Client: The target is trehalose 6-phosphate phosphatase from Magnetospirillum: MSRGRRSLALFLDIDGTLIDLAPKPHLVEVPGFLPPLLRELAERLDGALALVSGRALAEVDRLFPGLDTAAGSHGGEWRLDGTMRAGVAAIPELDALAAGAETLPGILVERKPMGVAMHYRDNPQLAGQVRALARRTIERADQSLRLIDGKSVVEVVPAGIDKGTAITRFMNAPAFMGRVPVYVGDDVTDECGFRAVNRLDGVSIRVGGTQGSAANRELSSPRAVRRWLKILHRQATGGNHAQS

The starting minibinder is: DPDGFDQEELDLLVELAAERGDPKLLRFMKAIRDGDESVPFNETIENIIKFLEFFPDFEEELAELKRRRER

In silico complex, binder last:
Amino acid sequence: MSRGRRSLALFLDIDGTLIDLAPKPHLVEVPGFLPPLLRELAERLDGALALVSGRALAEVDRLFPGLDTAAGSHGGEWRLDGTMRAGVAAIPELDALAAGAETLPGILVERKPMGVAMHYRDNPQLAGQVRALARRTIERADQSLRLIDGKSVVEVVPAGIDKGTAITRFMNAPAFMGRVPVYVGDDVTDECGFRAVNRLDGVSIRVGGTQGSAANRELSSPRAVRRWLKILHRQATGGNHAQS
Amino acid sequence: DPDGFDQEELDLLVELAAERGDPKLLRFMKAIRDGDESVPFNETIENIIKFLEFFPDFEEELAELKRRRER
């Protein structure tokens, strides 16, 4: 079997990868074809497909229902083969951070099971203040926390969880083991995922180019990602119908 | 569906593959265009990865080919 062709394991970020970023996280638009496309690809891959997102797992499931394996909260929440594996523990310092950030004008505070995201797109002048609040919280917390700088957002999450550890965990599961991992992401939080995939001799794809990234491949936009997935899907379904 | 491939785009993908001169990529793109179910899925995996190597910005290349046809 050493000469045989290998199958792939497909890992996909959501925001900025599968779908365009929206001004606020709840305003994202998911093209109607996309959730069924992912379910069909997961089936064709014998379950070796997972979403890996900073969103809470419940939000991942709302946007893309019917997938057996997914990771939310940057890997802090996850489900494997339909079985929930990680839950949520209260972190009082994050509750205090959220309450403090909610006093800031024009800042959208997203309270997540495993984190707090402070979106400053509507008031960019407060980016420094938002970042300072996050750092103070991290310094004061008994639990190890870390700061994630994203696109017009500062997020605080527990240290030691990230998308790379989620991918590595899934690759040790029977459905994924031995496959070539492919990860598609767009953001700094995806860099650990790219590195994890690269260590496994896989394919790491960054949306928007690879300059300054560990990713070894690229696609130009979320639309390009969706169309690339349609190419894979057309072959997986055998093309038994006219162009859809 | 703005994210679908119409027949012109499928024909253009075949044309792009032919320009690259890679016989396996060309056969793969023809199979995608024609809906050929005989291509093994593991061969599809190899070719979809190769697609990324040859066409990192395939949407710009498609747009350029469409512009040429309009002239």
């Amino acid at each position: 079997m050493s000469r045989g062709r290998r199958s792939l394991a497909l890992f996909l970020d959501i925001d900025g990868t599968l779908i365009d970023l929206a001004p606020k996280p709840h305003l994202v638009e998911v093209p109607g074809f996309l959730p069924p496309l992912l379910r069909e690809l997961a089936e064709r891959l014998d379950g070796a497909l997972a979403l890996v997102s900073g969103r809470a797992l419940a939000e991942v499931d709302r946007l893309f229902p019917g997938l057996d394996t997914a990771a939310g909260s940057h890997g802090g929440e996850w489900r494997l083969d339909g079985t929930m594996r990680a839950g949520v523990a209260a972190i009082p310092e994050l509750d205090a951070l959220a309450a403090g950030a909610e006093t800031l004008p024009g800042i959208l505070v997203e309270r997540k099971p495993m984190g707090v995201a402070m979106h400053y797109r509507d008031n960019p002048q407060l980016a420094g203040q938002v970042r300072a609040l996050a750092r103070r919280t991290i310094e004061r917390a008994d639990q190890s926390l870390r700061l994630i700088d994203g696109k017009s957002v500062v997020e605080v999450v527990p240290a030691g969880i990230d998308k790379g550890t989620a991918i590595t965990r899934f690759m040790n599961a029977p459905a994924f083991m031995g496959r070539v991992p492919v990860y598609v992401g767009d953001d700094v939080t995806d860099e650990c995922g790219f590195r994890a995939v690269n260590r496994l001799d896989g394919v790491s794809i960054r949306v928007g180019g690879t300059q300054g990234s560990a990713a070894n491949r690229e696609l130009s936009s979320p639309r390009a990602v969706r169309r690339w997935l349609k190419i894979l899907h057309r072959q997986a379904t055998g093309g038994n119908h006219a162009q859809s | 569906d703005p994210d679908g491939f119409d027949q012109e785009e499928l024909d253009l993908l075949v044309e792009l593959a032919a320009e690259r001169g890679d016989p396996k990529l060309l056969r793969f793109m023809k199979a995608i265009r024609d809906g050929d179910e005989s291509v093994p899925f593991n061969e599809t995996i190899e070719n979809i990865i190769k697609f990324l190597e040859f066409f990192p910005d395939f949407e710009e290349e498609l747009a350029e080919l469409k512009r040429r046809r309009e002239r």

Consultant: All structures and binding outcomes here are computed predictions, and none has been measured.

Client: What does the first round, Glu43→Tyr in a binder loop, do?

Consultant: It is predicted to destabilize the complex greatly. Glu43 only grazes the target's Arg5, and the tyrosine variant cannot be placed reliably, so the contacts don't explain the loss. The starting design remains the template, the best so far, on which each swap is made.

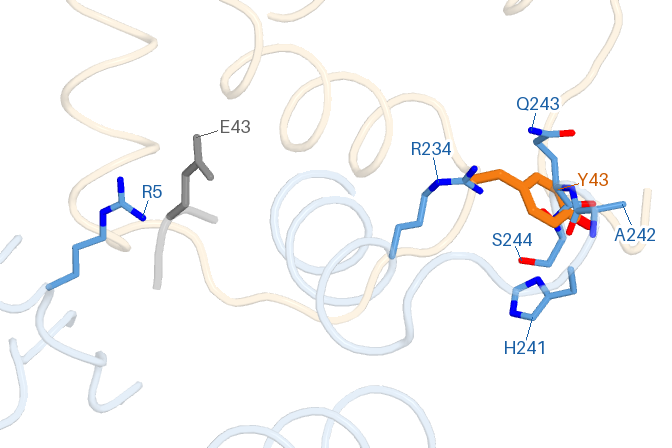
Glu43→Tyr laid onto the earlier pose near target Arg5 and Arg234, with the old side chain gray, the new one orange and target residues blue. The close-ups each come from a single predicted structure, whose polar contacts are dashed; a bond that most other predictions lack is treated as absent in the text.

Client: What about Phe5→Leu in the opening loop, together with Gln7→Asn in helix 1?

Consultant: The pair is predicted to be harmless, with no real gain. Leucine rests against the target's Arg227 and Ile231 as phenylalanine does, which suggests that an aromatic ring is optional here. Neither residue at position 7 keeps a hold on the target. The template is unchanged.

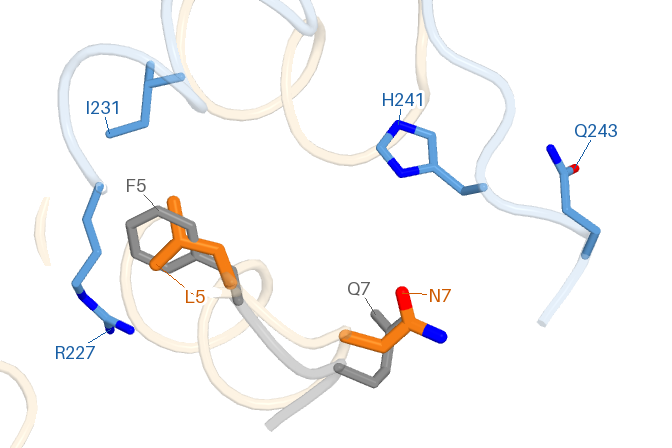
Phe5→Leu and Gln7→Asn, with target Arg227 and Ile231.

Client: And Pro56→Gln, in helix 3?

Consultant: Predicted affinity increases. Proline only brushes the target's Glu218 and Leu219, whereas glutamine lies against Leu219 and hydrogen bonds to the backbone of Ser220. Its longer, polar side chain probably supplies reach and bonding that proline lacks, though the binder also shifts and rearranges its packing elsewhere. Gln56 enters the template.

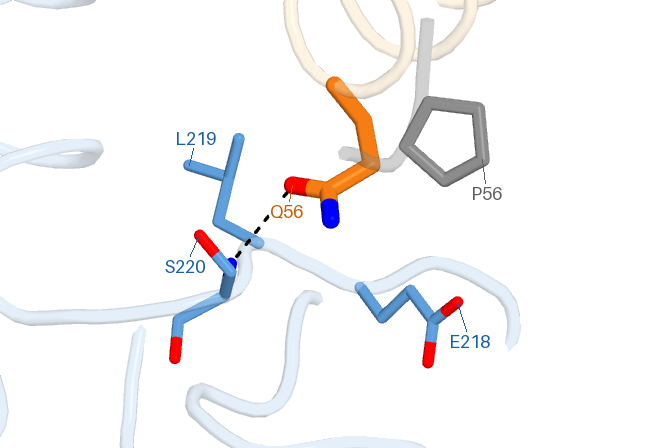
Pro56→Gln, with target Glu218, Leu219 and Ser220.

Client: How does Asp3→Gln fare in the opening loop?

Consultant: It is disfavored by the calculation. Asp3 forms salt bridges with the target's Arg223 and Arg226, plus backbone hydrogen bonds to Arg227 and Lys230. Glutamine retains only the contact with target Phe33. This basic stretch of helix seems to prefer a negative partner, and the template keeps Asp3.

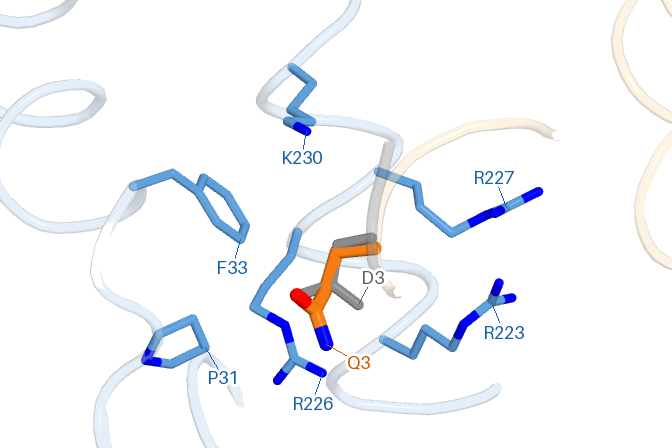
Asp3→Gln, with target Phe33, Arg223, Arg226, Arg227 and Lys230.

Client: What happens with Asp1→Met, at the binder's tip?

Consultant: Predicted affinity is about the same. The salt bridge to the target's Lys230 goes, but binder Pro2 gains a backbone hydrogen bond to that lysine, among other exchanges. These may offset the loss, or a salt bridge at a chain end may be worth little. The swap is not carried forward.

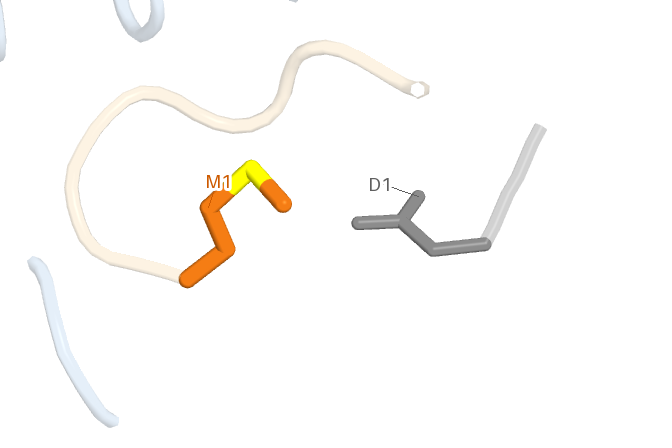
Asp1→Met, with the old binder laid onto the new pose and no target residue near enough to draw.

Client: This round pairs Pro40→Met in a loop with Phe55→Tyr in helix 3. What is the result?

Consultant: Together they are predicted to stabilize the complex. Met40 lightly touches the target's Arg234, Gln235 and Thr237, where proline only skims Gly238. Nearby, binder Asp36 and Val39 gain backbone hydrogen bonds to target Arg234, and binder Phe41 gains one to Gln235, perhaps because removing proline frees the loop.

Tyr55 keeps phenylalanine's contacts with target Leu219 and Ala224 but gives up Arg227, Trp228 and Ile231. Neither swap can be credited alone, and both join the template.

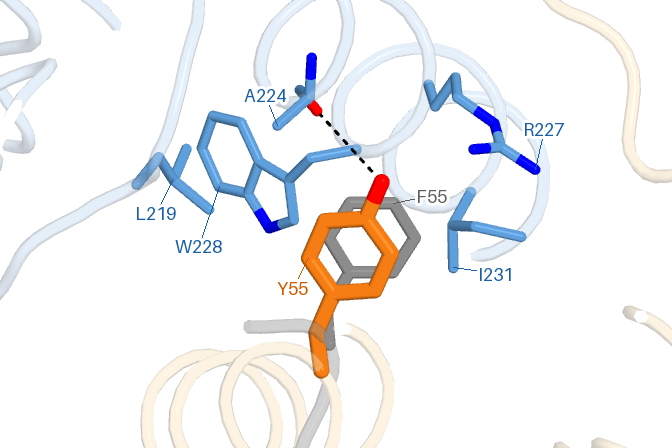
Phe55→Tyr, with target Leu219, Ala224, Arg227, Trp228 and Ile231.

Client: What about Phe28→Gln with Ile32→Leu, both in helix 2?

Consultant: Predicted affinity decreases sharply. Phe28 covers the target's Ile231, Arg234 and Gln235, while Ile32 just reaches Ile231. Neither replacement holds a lasting contact, and the binder sits differently. Losing the ring's broad nonpolar surface is a plausible cause, but the swaps are not separated. Both are dropped.

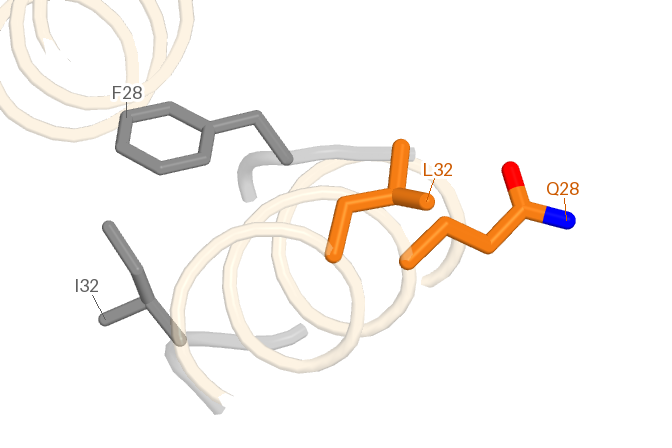
Phe28→Gln and Ile32→Leu, with the old binder laid onto the new pose and no target residue within drawing range.

Client: And Phe51→Leu, in helix 3?

Consultant: It is predicted to be very harmful. Phe51 nestles against the target's Trp228 and Ile231. Leucine still reaches both, and Arg227 too, but with the binder in a different orientation. Hydrophobicity alone appears insufficient, and the flat ring may be what seats the helix. Phe51 stays.

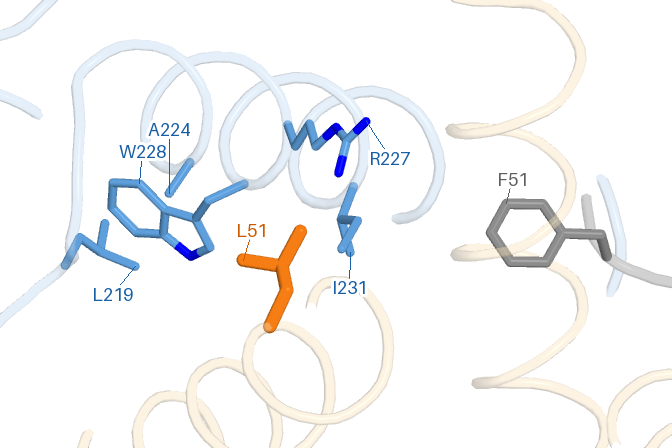
Phe51→Leu, with the old binder laid onto the new pose near target Arg227, Trp228 and Ile231.

Client: Further along that helix, what does Glu59→Trp do?

Consultant: The calculation strongly disfavors it. In the template, Glu59 hydrogen bonds to the target's Ser220. Tryptophan trades that bond for contact with Ala224 and Arg227, and binder Gln56 comes away from target Glu218. Added bulk apparently cannot replace the polar interaction, so Glu59 stays.

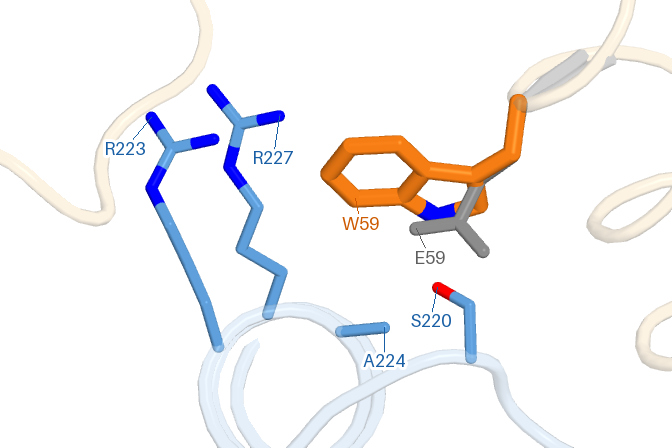
Glu59→Trp, with target Ser220, Arg223, Ala224 and Arg227.

Client: How about Glu9→Thr, in helix 1?

Consultant: This swap is predicted to destabilize the complex severely. Glu9 makes a salt bridge with the target's Arg227, while the short, neutral threonine finds no stable partner. The binder shifts, and its Phe28 and Asp36 lose their contacts with target Arg234. The charge pair may therefore help position distant parts of the interface. The template keeps Glu9.

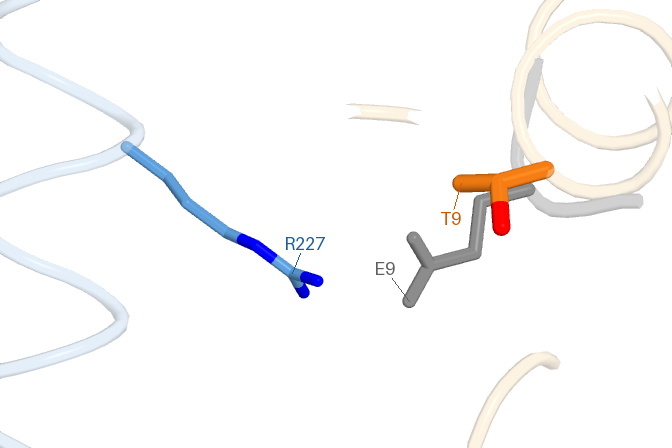
Glu9→Thr, with target Arg227.

Client: What comes of Tyr55→Thr, in helix 3?

Consultant: Predicted affinity decreases steeply. Tyrosine lies against the target's Leu219 and Ala224, and threonine against Leu219 and Trp228. Some packing appears elsewhere, but binder Val39 and Phe41 lose their backbone hydrogen bonds to target Arg234 and Gln235. A large ring, whether phenylalanine or tyrosine, may fill this space better. Tyr55 is retained.

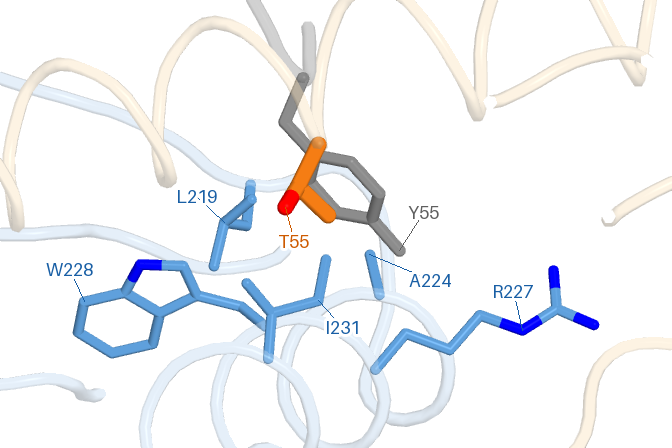
Tyr55→Thr, with target Leu219, Ala224 and Trp228.

Client: And Ile32→Thr in helix 2, combined with Phe51→Tyr in helix 3?

Consultant: The calculation is roughly indifferent to the pair. Position 32 stays marginal, grazing the target's Arg234 instead of Ile231. The ring at 51 moves from target Trp228 and Ile231 to Leu232. As the binder shifts, its Glu43 gains a backbone bond with target Leu8, while loop bonds to Arg234 and Gln235 disappear. This fits a preference for an aromatic residue at 51, although the swaps could be offsetting each other. Neither is kept.

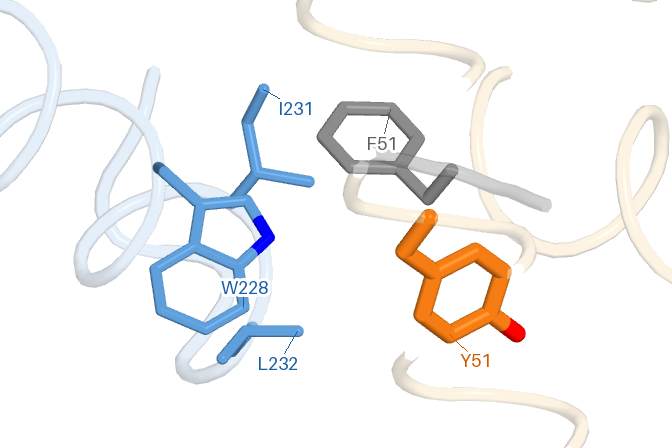
Phe51→Tyr, with target Trp228, Ile231 and Leu232.

Client: What does Glu59→Asn do in helix 3?

Consultant: It is predicted to be very harmful. The hydrogen bond to the target's Ser220 is lost, asparagine makes no consistent contact, and the binder docks differently. Taken with the tryptophan round, this suggests that glutamate's reach, its charge or both matter. The template stands.

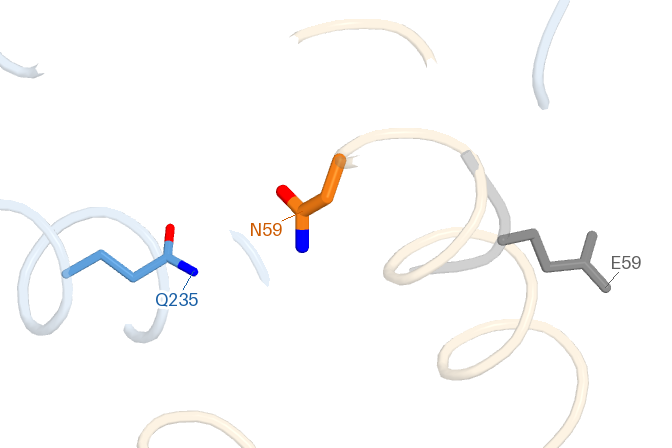
Glu59→Asn, with the old binder laid onto the new pose and target Gln235 drawn.

Client: And Glu9→Phe, in helix 1?

Consultant: Predicted affinity decreases. Phenylalanine leans on the target's Arg227 but cannot form the salt bridge, and the binder again shifts and loses contacts with Arg234. The penalty is smaller than with threonine, possibly because a ring against arginine recovers some interaction. Glu9 remains.

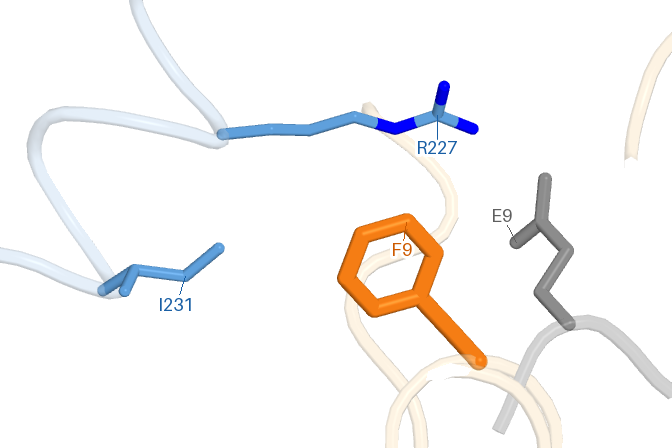
Glu9→Phe, with target Arg227 and Ile231.

Client: How does Glu46→Asp fare, near the start of helix 3?

Consultant: It is predicted to be helpful. In the template, Glu46 has no persistent target contact. Aspartate settles against the target's Gly4, and their backbones hydrogen bond. Binder Ile45 also gains a backbone bond with Gly4, and binder Glu43 bonds to target Ser7. Since the charge is unchanged, the shorter side chain probably lets the target's N-terminal segment come closer. Asp46 joins the template.

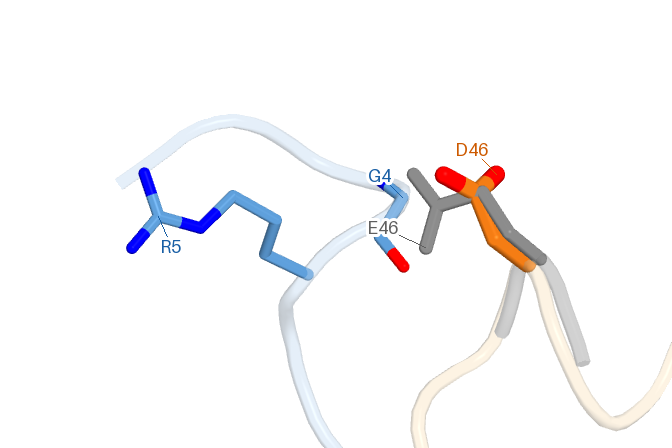
Glu46→Asp, with target Gly4 and Arg5.

Client: What about Val39→Glu, in the loop before helix 3?

Consultant: It is strongly disfavored by the calculation. Val39 hydrogen bonds through its backbone to the target's Arg234. Glutamate might seem a natural partner for arginine, yet it keeps no contact, and the binder takes up a different position. The swap is dropped.

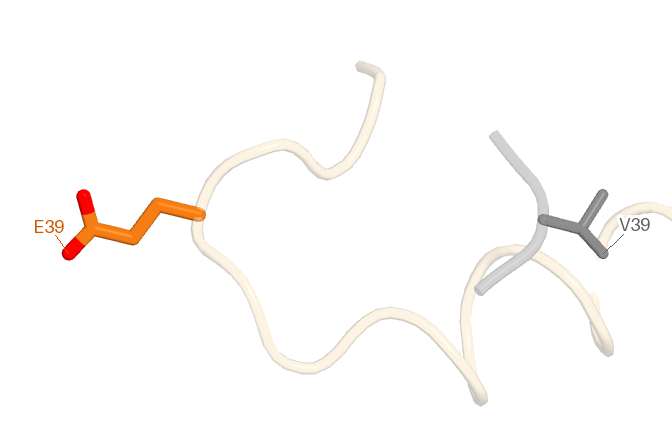
Val39→Glu, with the old binder laid onto the new pose and no target residue close enough to show.

Client: And Val39→Ala, at the same spot?

Consultant: Predicted affinity decreases greatly. Alanine only skims the target's Arg234, without the backbone bond. Binder Phe41 loses its bond to target Gln235, and binder Glu43 pulls away from Gln235 and Ala236. Both replacements suggest that valine's branched side chain shapes the loop so that its backbone can engage. Val39 stays.

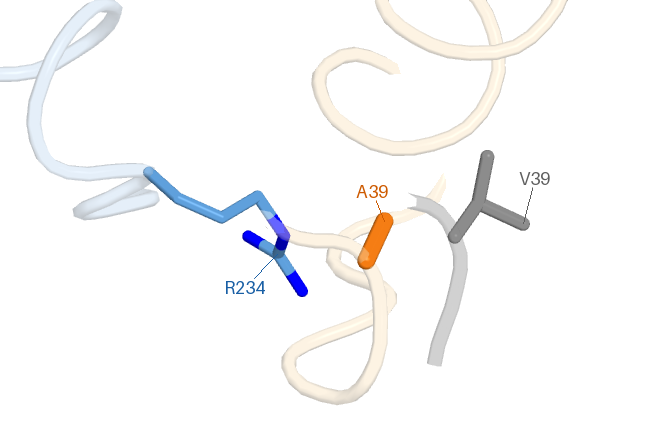
Val39→Ala, with target Arg234.

Client: What does Ile45→Gln do, at the start of helix 3?

Consultant: It is predicted to destabilize the complex greatly. Ile45 fits against the target's Gly4, Leu8 and Val180, and its backbone pairs with those of Gly4 and Arg6. Glutamine keeps only Val180, and binder Asp46 loses its hold on Gly4 too. A polar amide probably suits this nonpolar patch poorly, so Ile45 is kept.

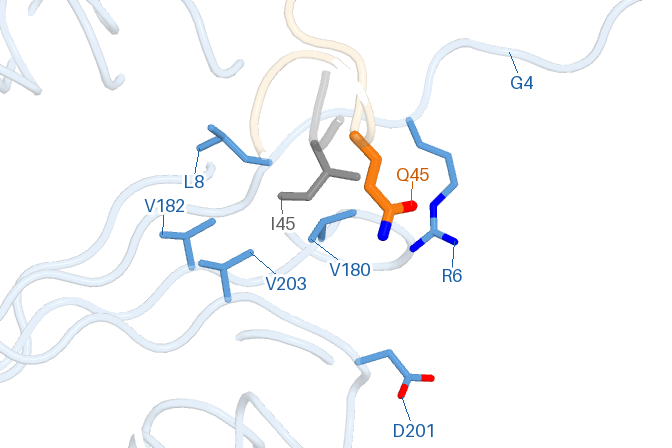
Ile45→Gln, with target Gly4, Arg6, Leu8 and Val180.

Client: Which design comes out best overall?

Consultant: The template carrying Pro40→Met, Glu46→Asp, Phe55→Tyr and Pro56→Gln. Its predicted affinity is far above that of the starting design, and its interface is modelled with confidence. In this complex, binder Met40 rests on target Gln235 and Thr237, and binder Gln56 now hydrogen bonds to target Glu218.

Its sequence is: DPDGFDQEELDLLVELAAERGDPKLLRFMKAIRDGDESVMFNETIDNIIKFLEFYQDFEEELAELKRRRER

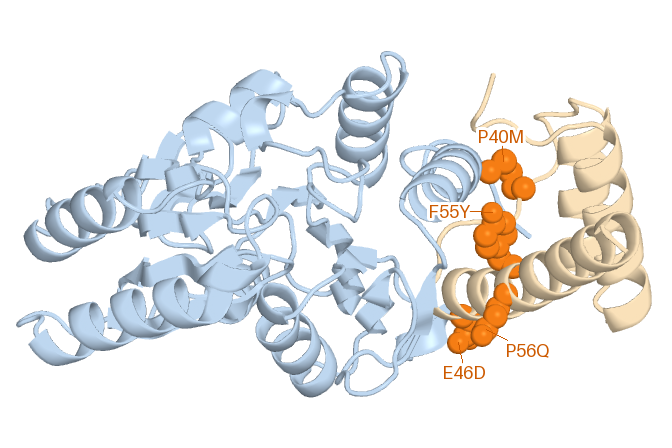
The whole final complex, with the target pale blue, the binder pale orange and the side chains that differ from the start as orange spheres.

Client: So what does this target want from a binder?

Consultant: The predictions favor acidic side chains facing its basic helix: binder Asp3 against target Arg223 and Arg226, and binder Glu9 against Arg227. They also favor aromatic rings at binder positions 28, 51 and 55, covering the target surface around Leu219, Trp228 and Ile231, and a nonpolar Ile45 against target Leu8 and Val180.

Around that core, they favor long polar side chains, Gln56 and Glu59, reaching target Glu218 and Ser220, and a short Asp46 beside target Gly4. The loop holding Val39 appears best left in a shape that offers its backbone to target Arg234 and Gln235.

Binder positions 1, 5 and 7 look tolerant of the swaps tried. The predictions argue against removing the charge at 3, 9 or 59, replacing the core rings with smaller side chains, putting tyrosine at 43 or glutamine at 45, and treating Val39 as dispensable because only its backbone bonds to the target.